The target, a thioredoxin domain-containing protein from a viral metagenome: MATMYFFTSPTCSPCKAVKPVISELTEDHTNFQWINIDITADPGNITKMYKVTHVPTMVAVHNGTEVGRHSGTQLMGYFALAKRLSSTLPR

The starting design, an 84-residue minibinder: MSLSEKEERLLAALERAAAKYKGTAEGAFYAFAARQLRRIFREGSEELKRRFLRLFEIFERPGGSPDEAAFEALMEEAARELPQ

Predicted structure:
């Protein structure tokens, strides 16, 4: 199972610039499980589980194992991470 | 509302780059950039449009590419100005 976690907060101004990229990638990779985490309202403690210290951050996980992550506003990095996760899957 | 010739040329250049690098992260980025710029050129303020056009004028030169950090900063500004 391929999962993409996207970590944000309500006060994160740079997260707004990244949101259109996430929308694009979600539509392009419907075979990923997409999970958005608000780090200020994370009852499952997923933020601490992956030790996320900055937002925005995207963490790619395949079969429970982290395959990569990208943080910040360099938009190309999110496209590269999605490609990397896709390449771990058959077909 | 119609786009200027300069705006159309820039969009066409980005679309050509997206096609040239299809299947790569770079190609996906260029396709995304073209879609976002088309919206900005239709709906953005004249000042925002000028800043994006200036950023991308290097792209029209041989071997040139847009400054990604500058593009990202302008996307943050656009997100504040345009509803999403």
């Amino acid at each position: 199972m391929a999962t993409m976690y996207f970590f944000t907060s309500p006060t994160c101004s740079p997260c707004k610039a990244v949101k259109p990229v996430i929308s694009e990638l979600t539509e392009d990779h419907t075979n990923f499980q997409w999970i958005n985490i608000d780090i200020t309202a994370d009852p499952g403690n997923i933020t601490k589980m992956y030790k996320v210290t900055h937002v925005p951050t995207m963490v790619a996980v395949h079969n429970g194992t982290e395959v990569g992550r990208h943080s910040g506003t360099q938009l190309m990095g999110y496209f590269a991470l999605a490609k990397r996760l896709s390449s771990t899957l058959p077909r | 509302m119609s786009l200027s010739e300069k705006e159309e040329r820039l969009l066409a250049a980005l679309e050509r780059a997206a096609a040239k690098y299809k299947g790569t992260a770079e190609g996906a980025f260029y396709a995304f950039a073209a879609r976002q710029l088309r919206r900005i050129f239709r709906e953005g303020s004249e000042e925002l449009k000028r800043r994006f056009l200036r950023l991308f004028e290097i792209f029209e030169r041989p071997g040139g590419s847009p400054d990604e950090a500058a593009f990202e900063a302008l996307m943050e500004e656009a997100a504040r100005e345009l509803p999403q």

The site comprised two helical stretches of the target, Ser13 to Glu24 and Leu75 to Lys83, and the loop residues Thr73 and Gln74. The binder faced it with its second and fourth helices. Every structure and binding effect described here was computed, not measured. Each variant was compared with the template, the best design up to that point.

The first variant combined Arg35Gln and Glu72Phe. The binder's Arg35 had formed a salt bridge with the target's Glu24, while Glu72 lay against Thr73, Gln74 and Leu75, hydrogen bonding to the backbone of the latter two. The pair was predicted to impair binding, and no reliable placement emerged. Losing either polar interaction could have been responsible.

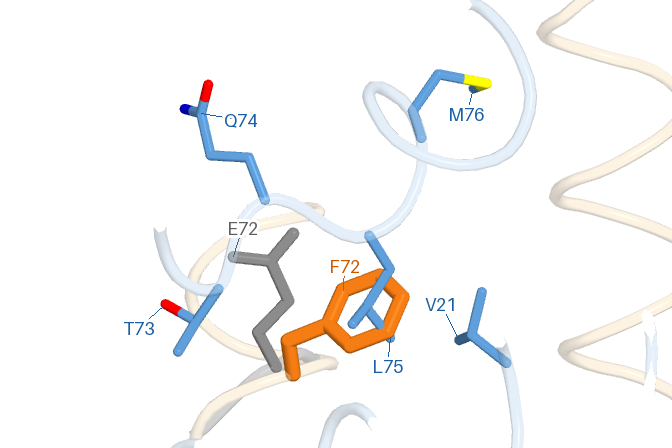
Glu72Phe, laid onto the template's pose near the target's Thr73 to Met76, with the old side chain gray, the new one orange and target residues blue. Only one of the repeated predictions is pictured each time, with dashes for its possible hydrogen bonds; some don't hold up in repeat predictions, and the text doesn't count them.

Ala25Glu changed a small helix 2 residue nestled against the target's Phe79 and Ala80. This was a poorer predicted binder, with an uncertain pose. A long, charged side chain probably fitted badly in that close, nonpolar spot.

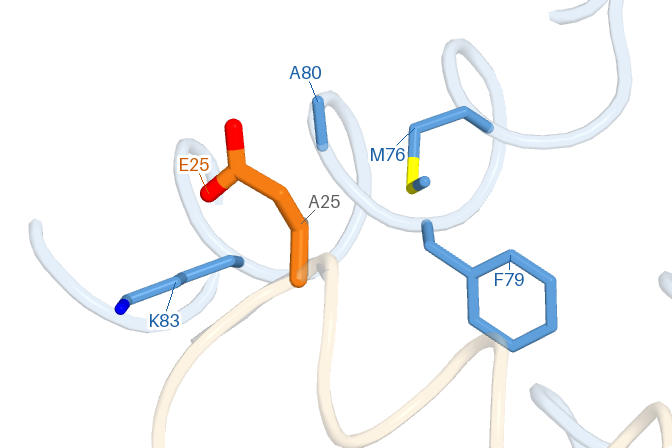
Ala25Glu beside the target's Phe79, Ala80 and Lys83.

Next came Glu26Pro with Phe32Met. Glu26 had touched the target's Met76, and Phe32 had spanned Pro20, Val21, Glu24 and Phe79. Predicted binding weakened, and the complex could not be modelled with confidence. Proline can strain a helix and methionine lacks a broad ring, so either might have contributed.

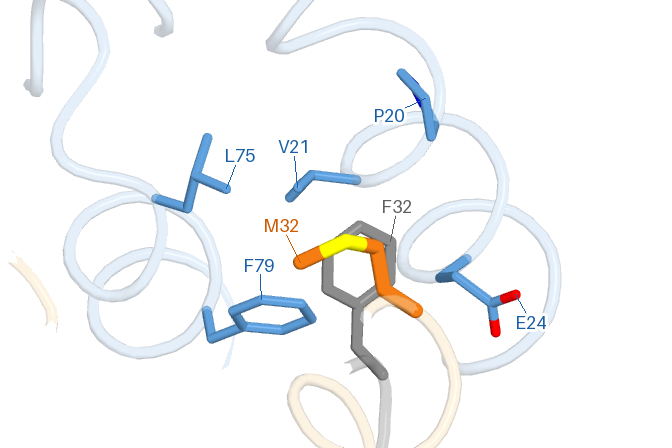
Phe32Met among the target's Pro20, Val21, Glu24 and Phe79.

Glu72Gln removed the charge from the side chain that bonded to the backbone of the target's Gln74 and Leu75. Predicted binding was essentially unchanged, and the template stayed. Glutamine bonded to the Thr73 backbone instead and left Leu75, apparently an even trade.

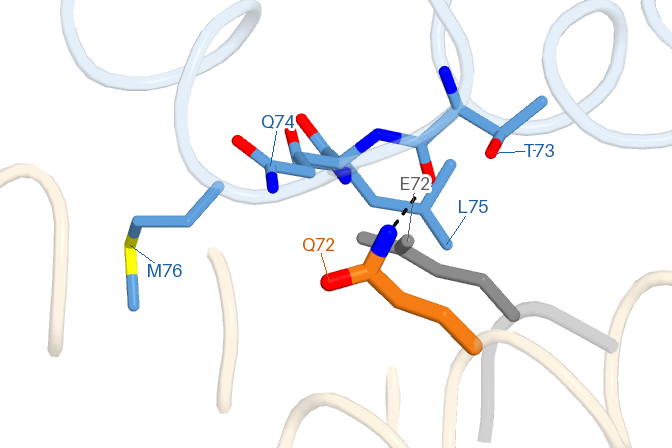
Glu72Gln next to the target's Thr73, Gln74 and Leu75.

Glu72Asp kept the charge but shortened that same side chain by one carbon. It was predicted to improve binding greatly and became the template. Aspartate still touched the target's Thr73, Gln74 and Leu75 and bonded to the Leu75 backbone. The binder's Met75 now reached the target's Leu75, and its Glu76 hydrogen bonded to Thr73. The shorter anchor may have let helix 4 settle closer.

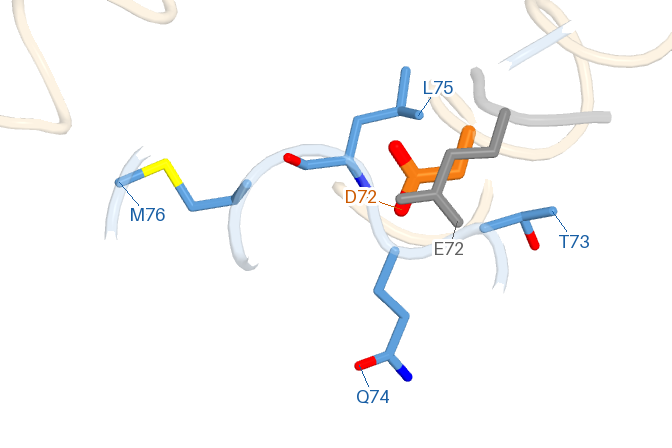
Glu72Asp alongside the target's Thr73 to Met76.

Phe29Ile and Arg35Glu both altered helix 2, where Phe29 had rested on the target's Met76 and Phe79 and Arg35 had paired with Glu24. The result was a far poorer predicted binder with no dependable pose. Like charges facing each other and the loss of an aromatic ring were both plausible causes.

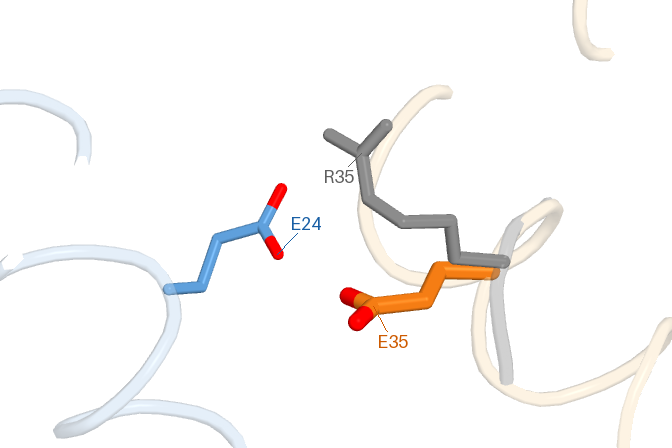
Arg35Glu, laid onto the template's pose, with the target's Glu24.

Ala79Leu enlarged a helix 4 residue that touched the target's Lys16 and Ala17. Predicted binding improved, and the mutation was carried forward. Leucine contacted only Ala17, but its neighbors adjusted. Asp72 gained a bond to the target's Met76 backbone, Glu76 reached the target's Leu75, and the binder's Arg80 backbone bonded to Lys16. Asp72 also left Thr73, and Glu76 lost its bond there. The added nonpolar bulk perhaps seated the helix more favorably.

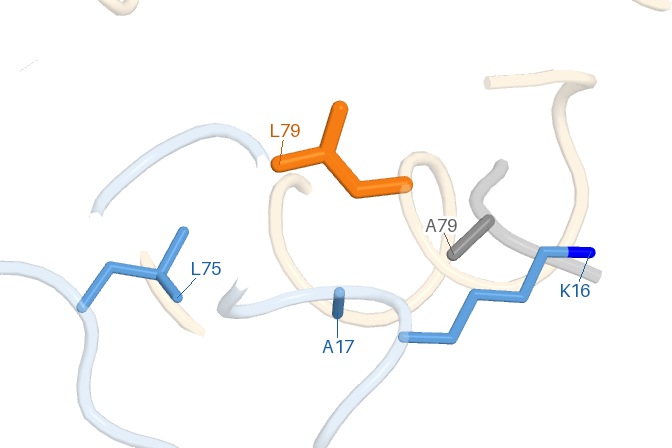
Ala79Leu near the target's Lys16, Ala17 and Leu75.

Asp72Tyr put an aromatic ring in place of the carboxylate that now held the backbone of the target's Leu75 and Met76. A large loss of binding was predicted. Tyrosine merely leaned on Met76, both bonds vanished, and the binder's Met75 and Glu76 came away from Leu75. The ring was probably too bulky to approach the backbone as aspartate had.

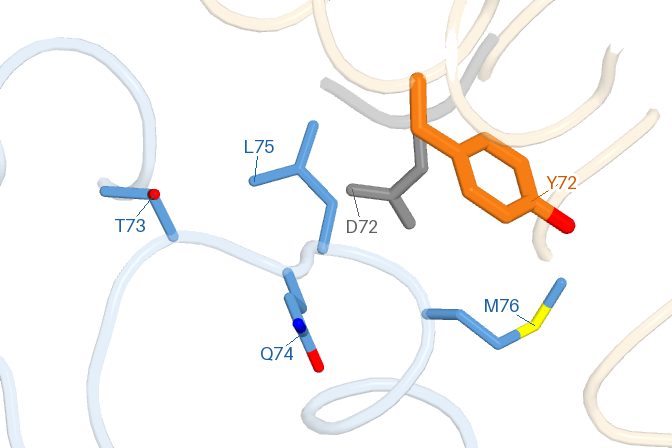
Asp72Tyr by the target's Gln74, Leu75 and Met76.

Met75Thr swapped the binder residue lying against the target's Leu75 for a smaller, more polar one. It was predicted to impair binding. Threonine kept the contact, and the binder's Gln84 even gained a bond to the Lys16 backbone, but methionine's long, flexible chain likely covered the leucine better.

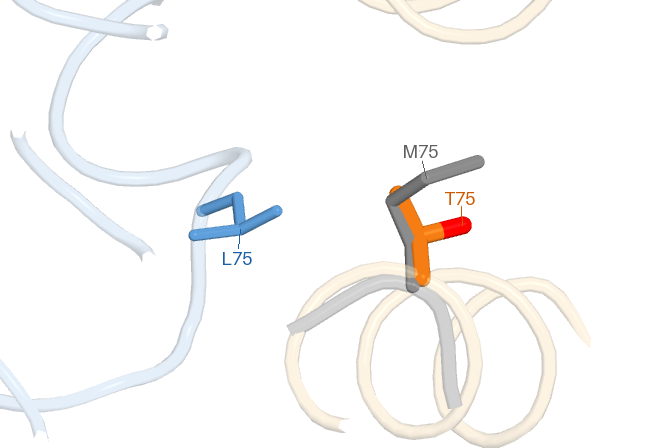
Met75Thr opposite the target's Leu75.

Asp72Leu replaced the aspartate bonded to the target's Leu75 and Met76 with a nonpolar residue of similar shape. This made a much poorer predicted binder. Leucine found no lasting contact, the binder's Met75 left Leu75, and Arg80 and Gln84 lost their hold on Lys16. Compactness evidently was not enough without the ability to hydrogen bond.

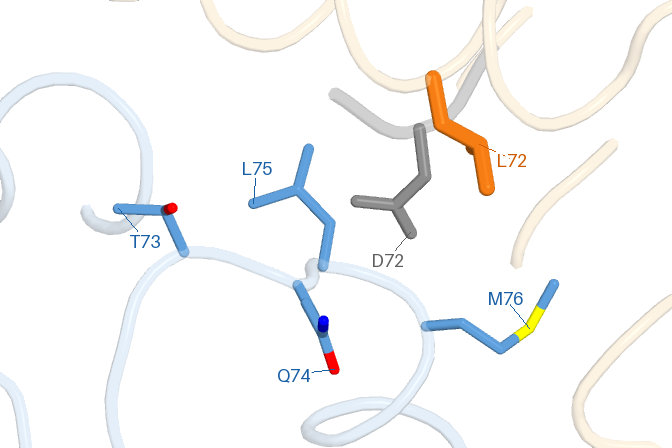
Asp72Leu with the target's Thr73 to Met76.

Glu26Tyr was then paired with Glu76Gln. Glu26 had contacted the target's Met76, and the binder's Glu76 had touched Ala17, Thr73 and Leu75. Together they lowered predicted binding. Tyrosine stayed on Met76, while glutamine bonded to Thr73 but left Ala17, and Gln84 slipped off Lys16. The new hydrogen bonding brought no net gain, though neither mutation could be singled out.

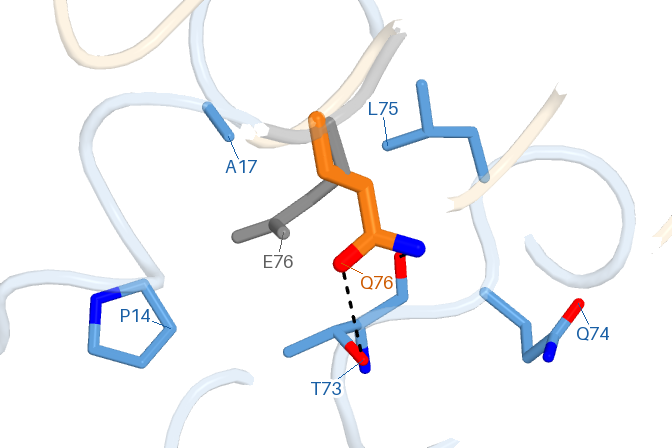
Glu76Gln near the target's Ala17, Thr73 and Leu75.

Phe32Tyr added a hydroxyl to the ring that bridged the target's Pro20, Val21, Glu24 and Phe79. The variant was a poorer predicted binder. Tyrosine lost Pro20, and Gln84 again left Lys16. The polar tip may have displaced the ring within this largely hydrophobic patch.

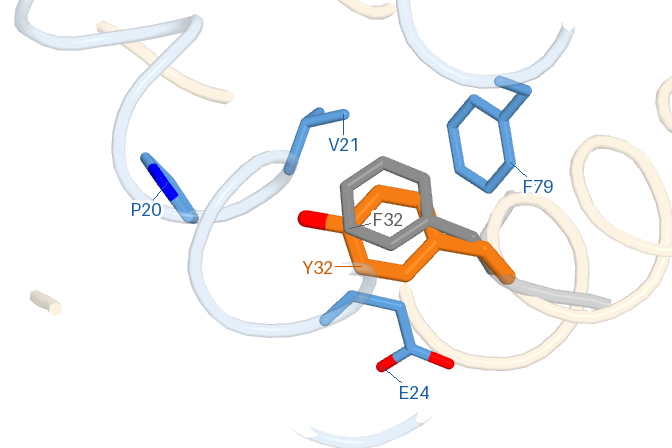
Phe32Tyr amid the target's Pro20, Val21, Glu24 and Phe79.

Glu76Arg reversed the charge of the binder residue touching the target's Ala17, Thr73 and Leu75. It was predicted to impair binding severely. Arginine kept those partners and added a bond to the Thr73 backbone, although Gln84 lost Lys16. These contacts did not explain so large a drop, but a positive charge may have been unwelcome near Lys16.

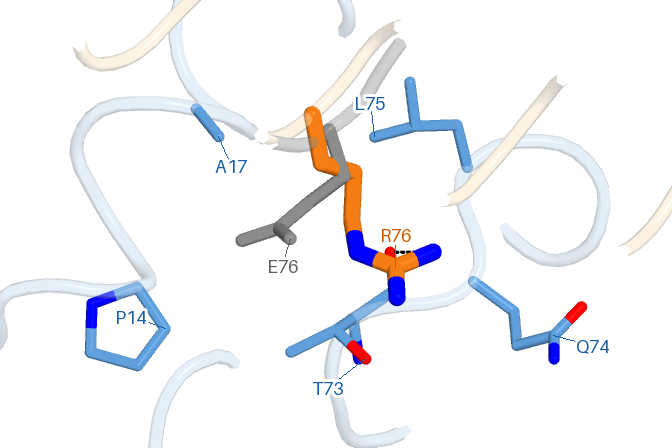
Glu76Arg by the target's Ala17, Thr73 and Leu75.

Phe29Trp came with Arg35Val. In this template Phe29 packed against the target's Leu75, Met76 and Phe79, and Arg35 still paired with Glu24. Predicted binding fell sharply, leaving no trustworthy pose. Tryptophan may have crowded the patch, and valine could form no salt bridge, but their effects could not be separated.

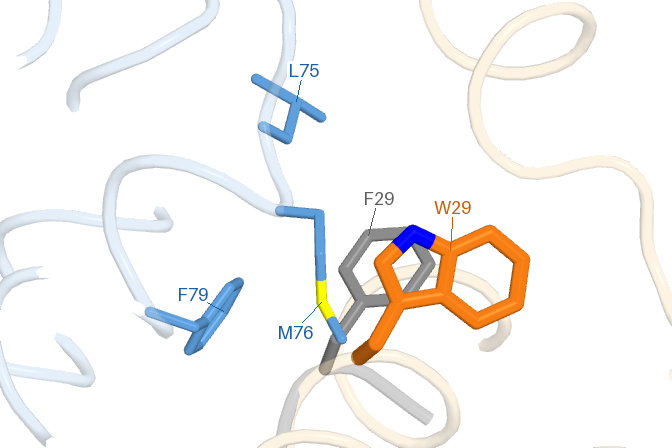
Phe29Trp facing the target's Leu75, Met76 and Phe79.

Leu10Ala in helix 1 and Glu81Lys in helix 4 changed residues that had no persistent contact with the target. This was a better predicted binder and became the template. Neither new residue engaged the target, so contacts offered no explanation. An effect on the binder's own packing or charge was possible.

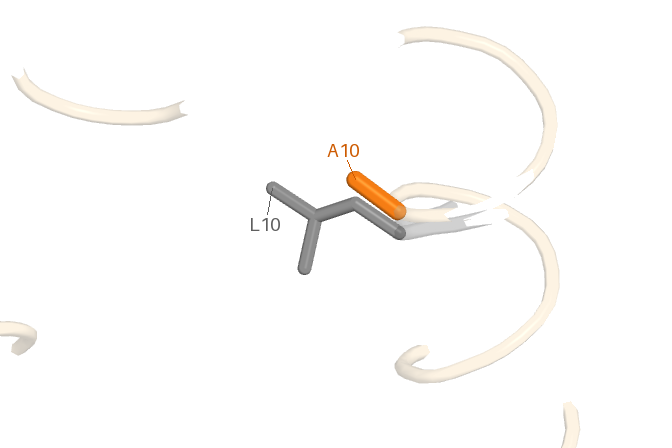
Leu10Ala, with no target residue close enough to be drawn.

Arg80Met removed a positive charge from a binder residue resting on the target's Ala17. It was predicted to impair binding greatly, so the template stood. Methionine kept Ala17, reached Ser13 and bonded through its backbone to Lys16. Those added contacts left the loss unexplained.

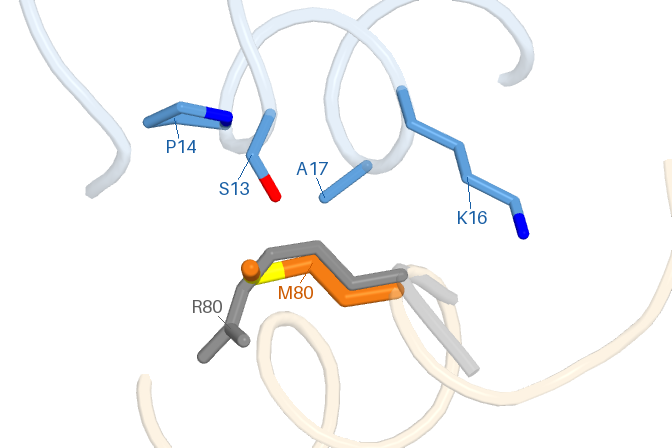
Arg80Met near the target's Ser13, Lys16 and Ala17.

The best design overall carried Leu10Ala, Glu72Asp, Ala79Leu and Glu81Lys. It was a far better predicted binder than the starting design, with a confidently modelled interface.

The final sequence: MSLSEKEERALAALERAAAKYKGTAEGAFYAFAARQLRRIFREGSEELKRRFLRLFEIFERPGGSPDEAAFDALMEEALRKLPQ

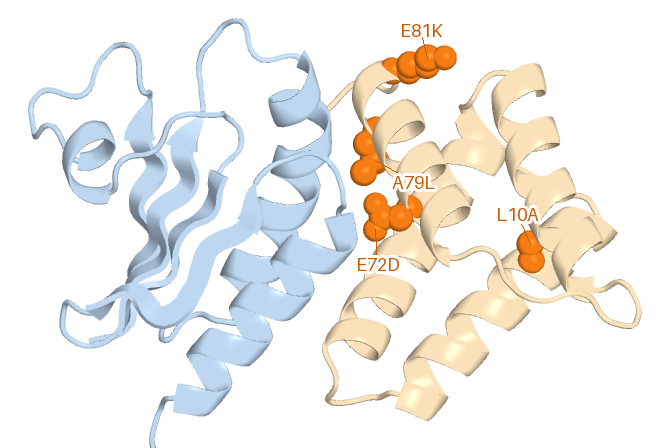
The whole final complex, with the target pale blue, the binder pale orange and side chains that differ from the start as orange spheres.

For this target, the predictions favored hydrophobic cover from the binder's helix 2: a small Ala25 against the target's Phe79 and Ala80, Phe29 over Leu75, Met76 and Phe79, and an unmodified Phe32 ring reaching Pro20 and Val21. They also supported keeping Arg35 opposite Glu24, although Arg35 and Phe29 were only ever changed alongside another mutation.

On helix 4, the clearest predicted preference was a short hydrogen bond acceptor, Asp72, against the backbone of the target's Leu75 and Met76. Around it, the predictions favored the binder's Met75 on the target's Leu75, with Glu76, Leu79 and Arg80 gathered at Ala17. They disfavored aromatic or nonpolar residues at binder position 72, glutamate at 25, tyrosine at 32, threonine at 75, arginine at 76 and methionine at 80, even where a replacement added contacts.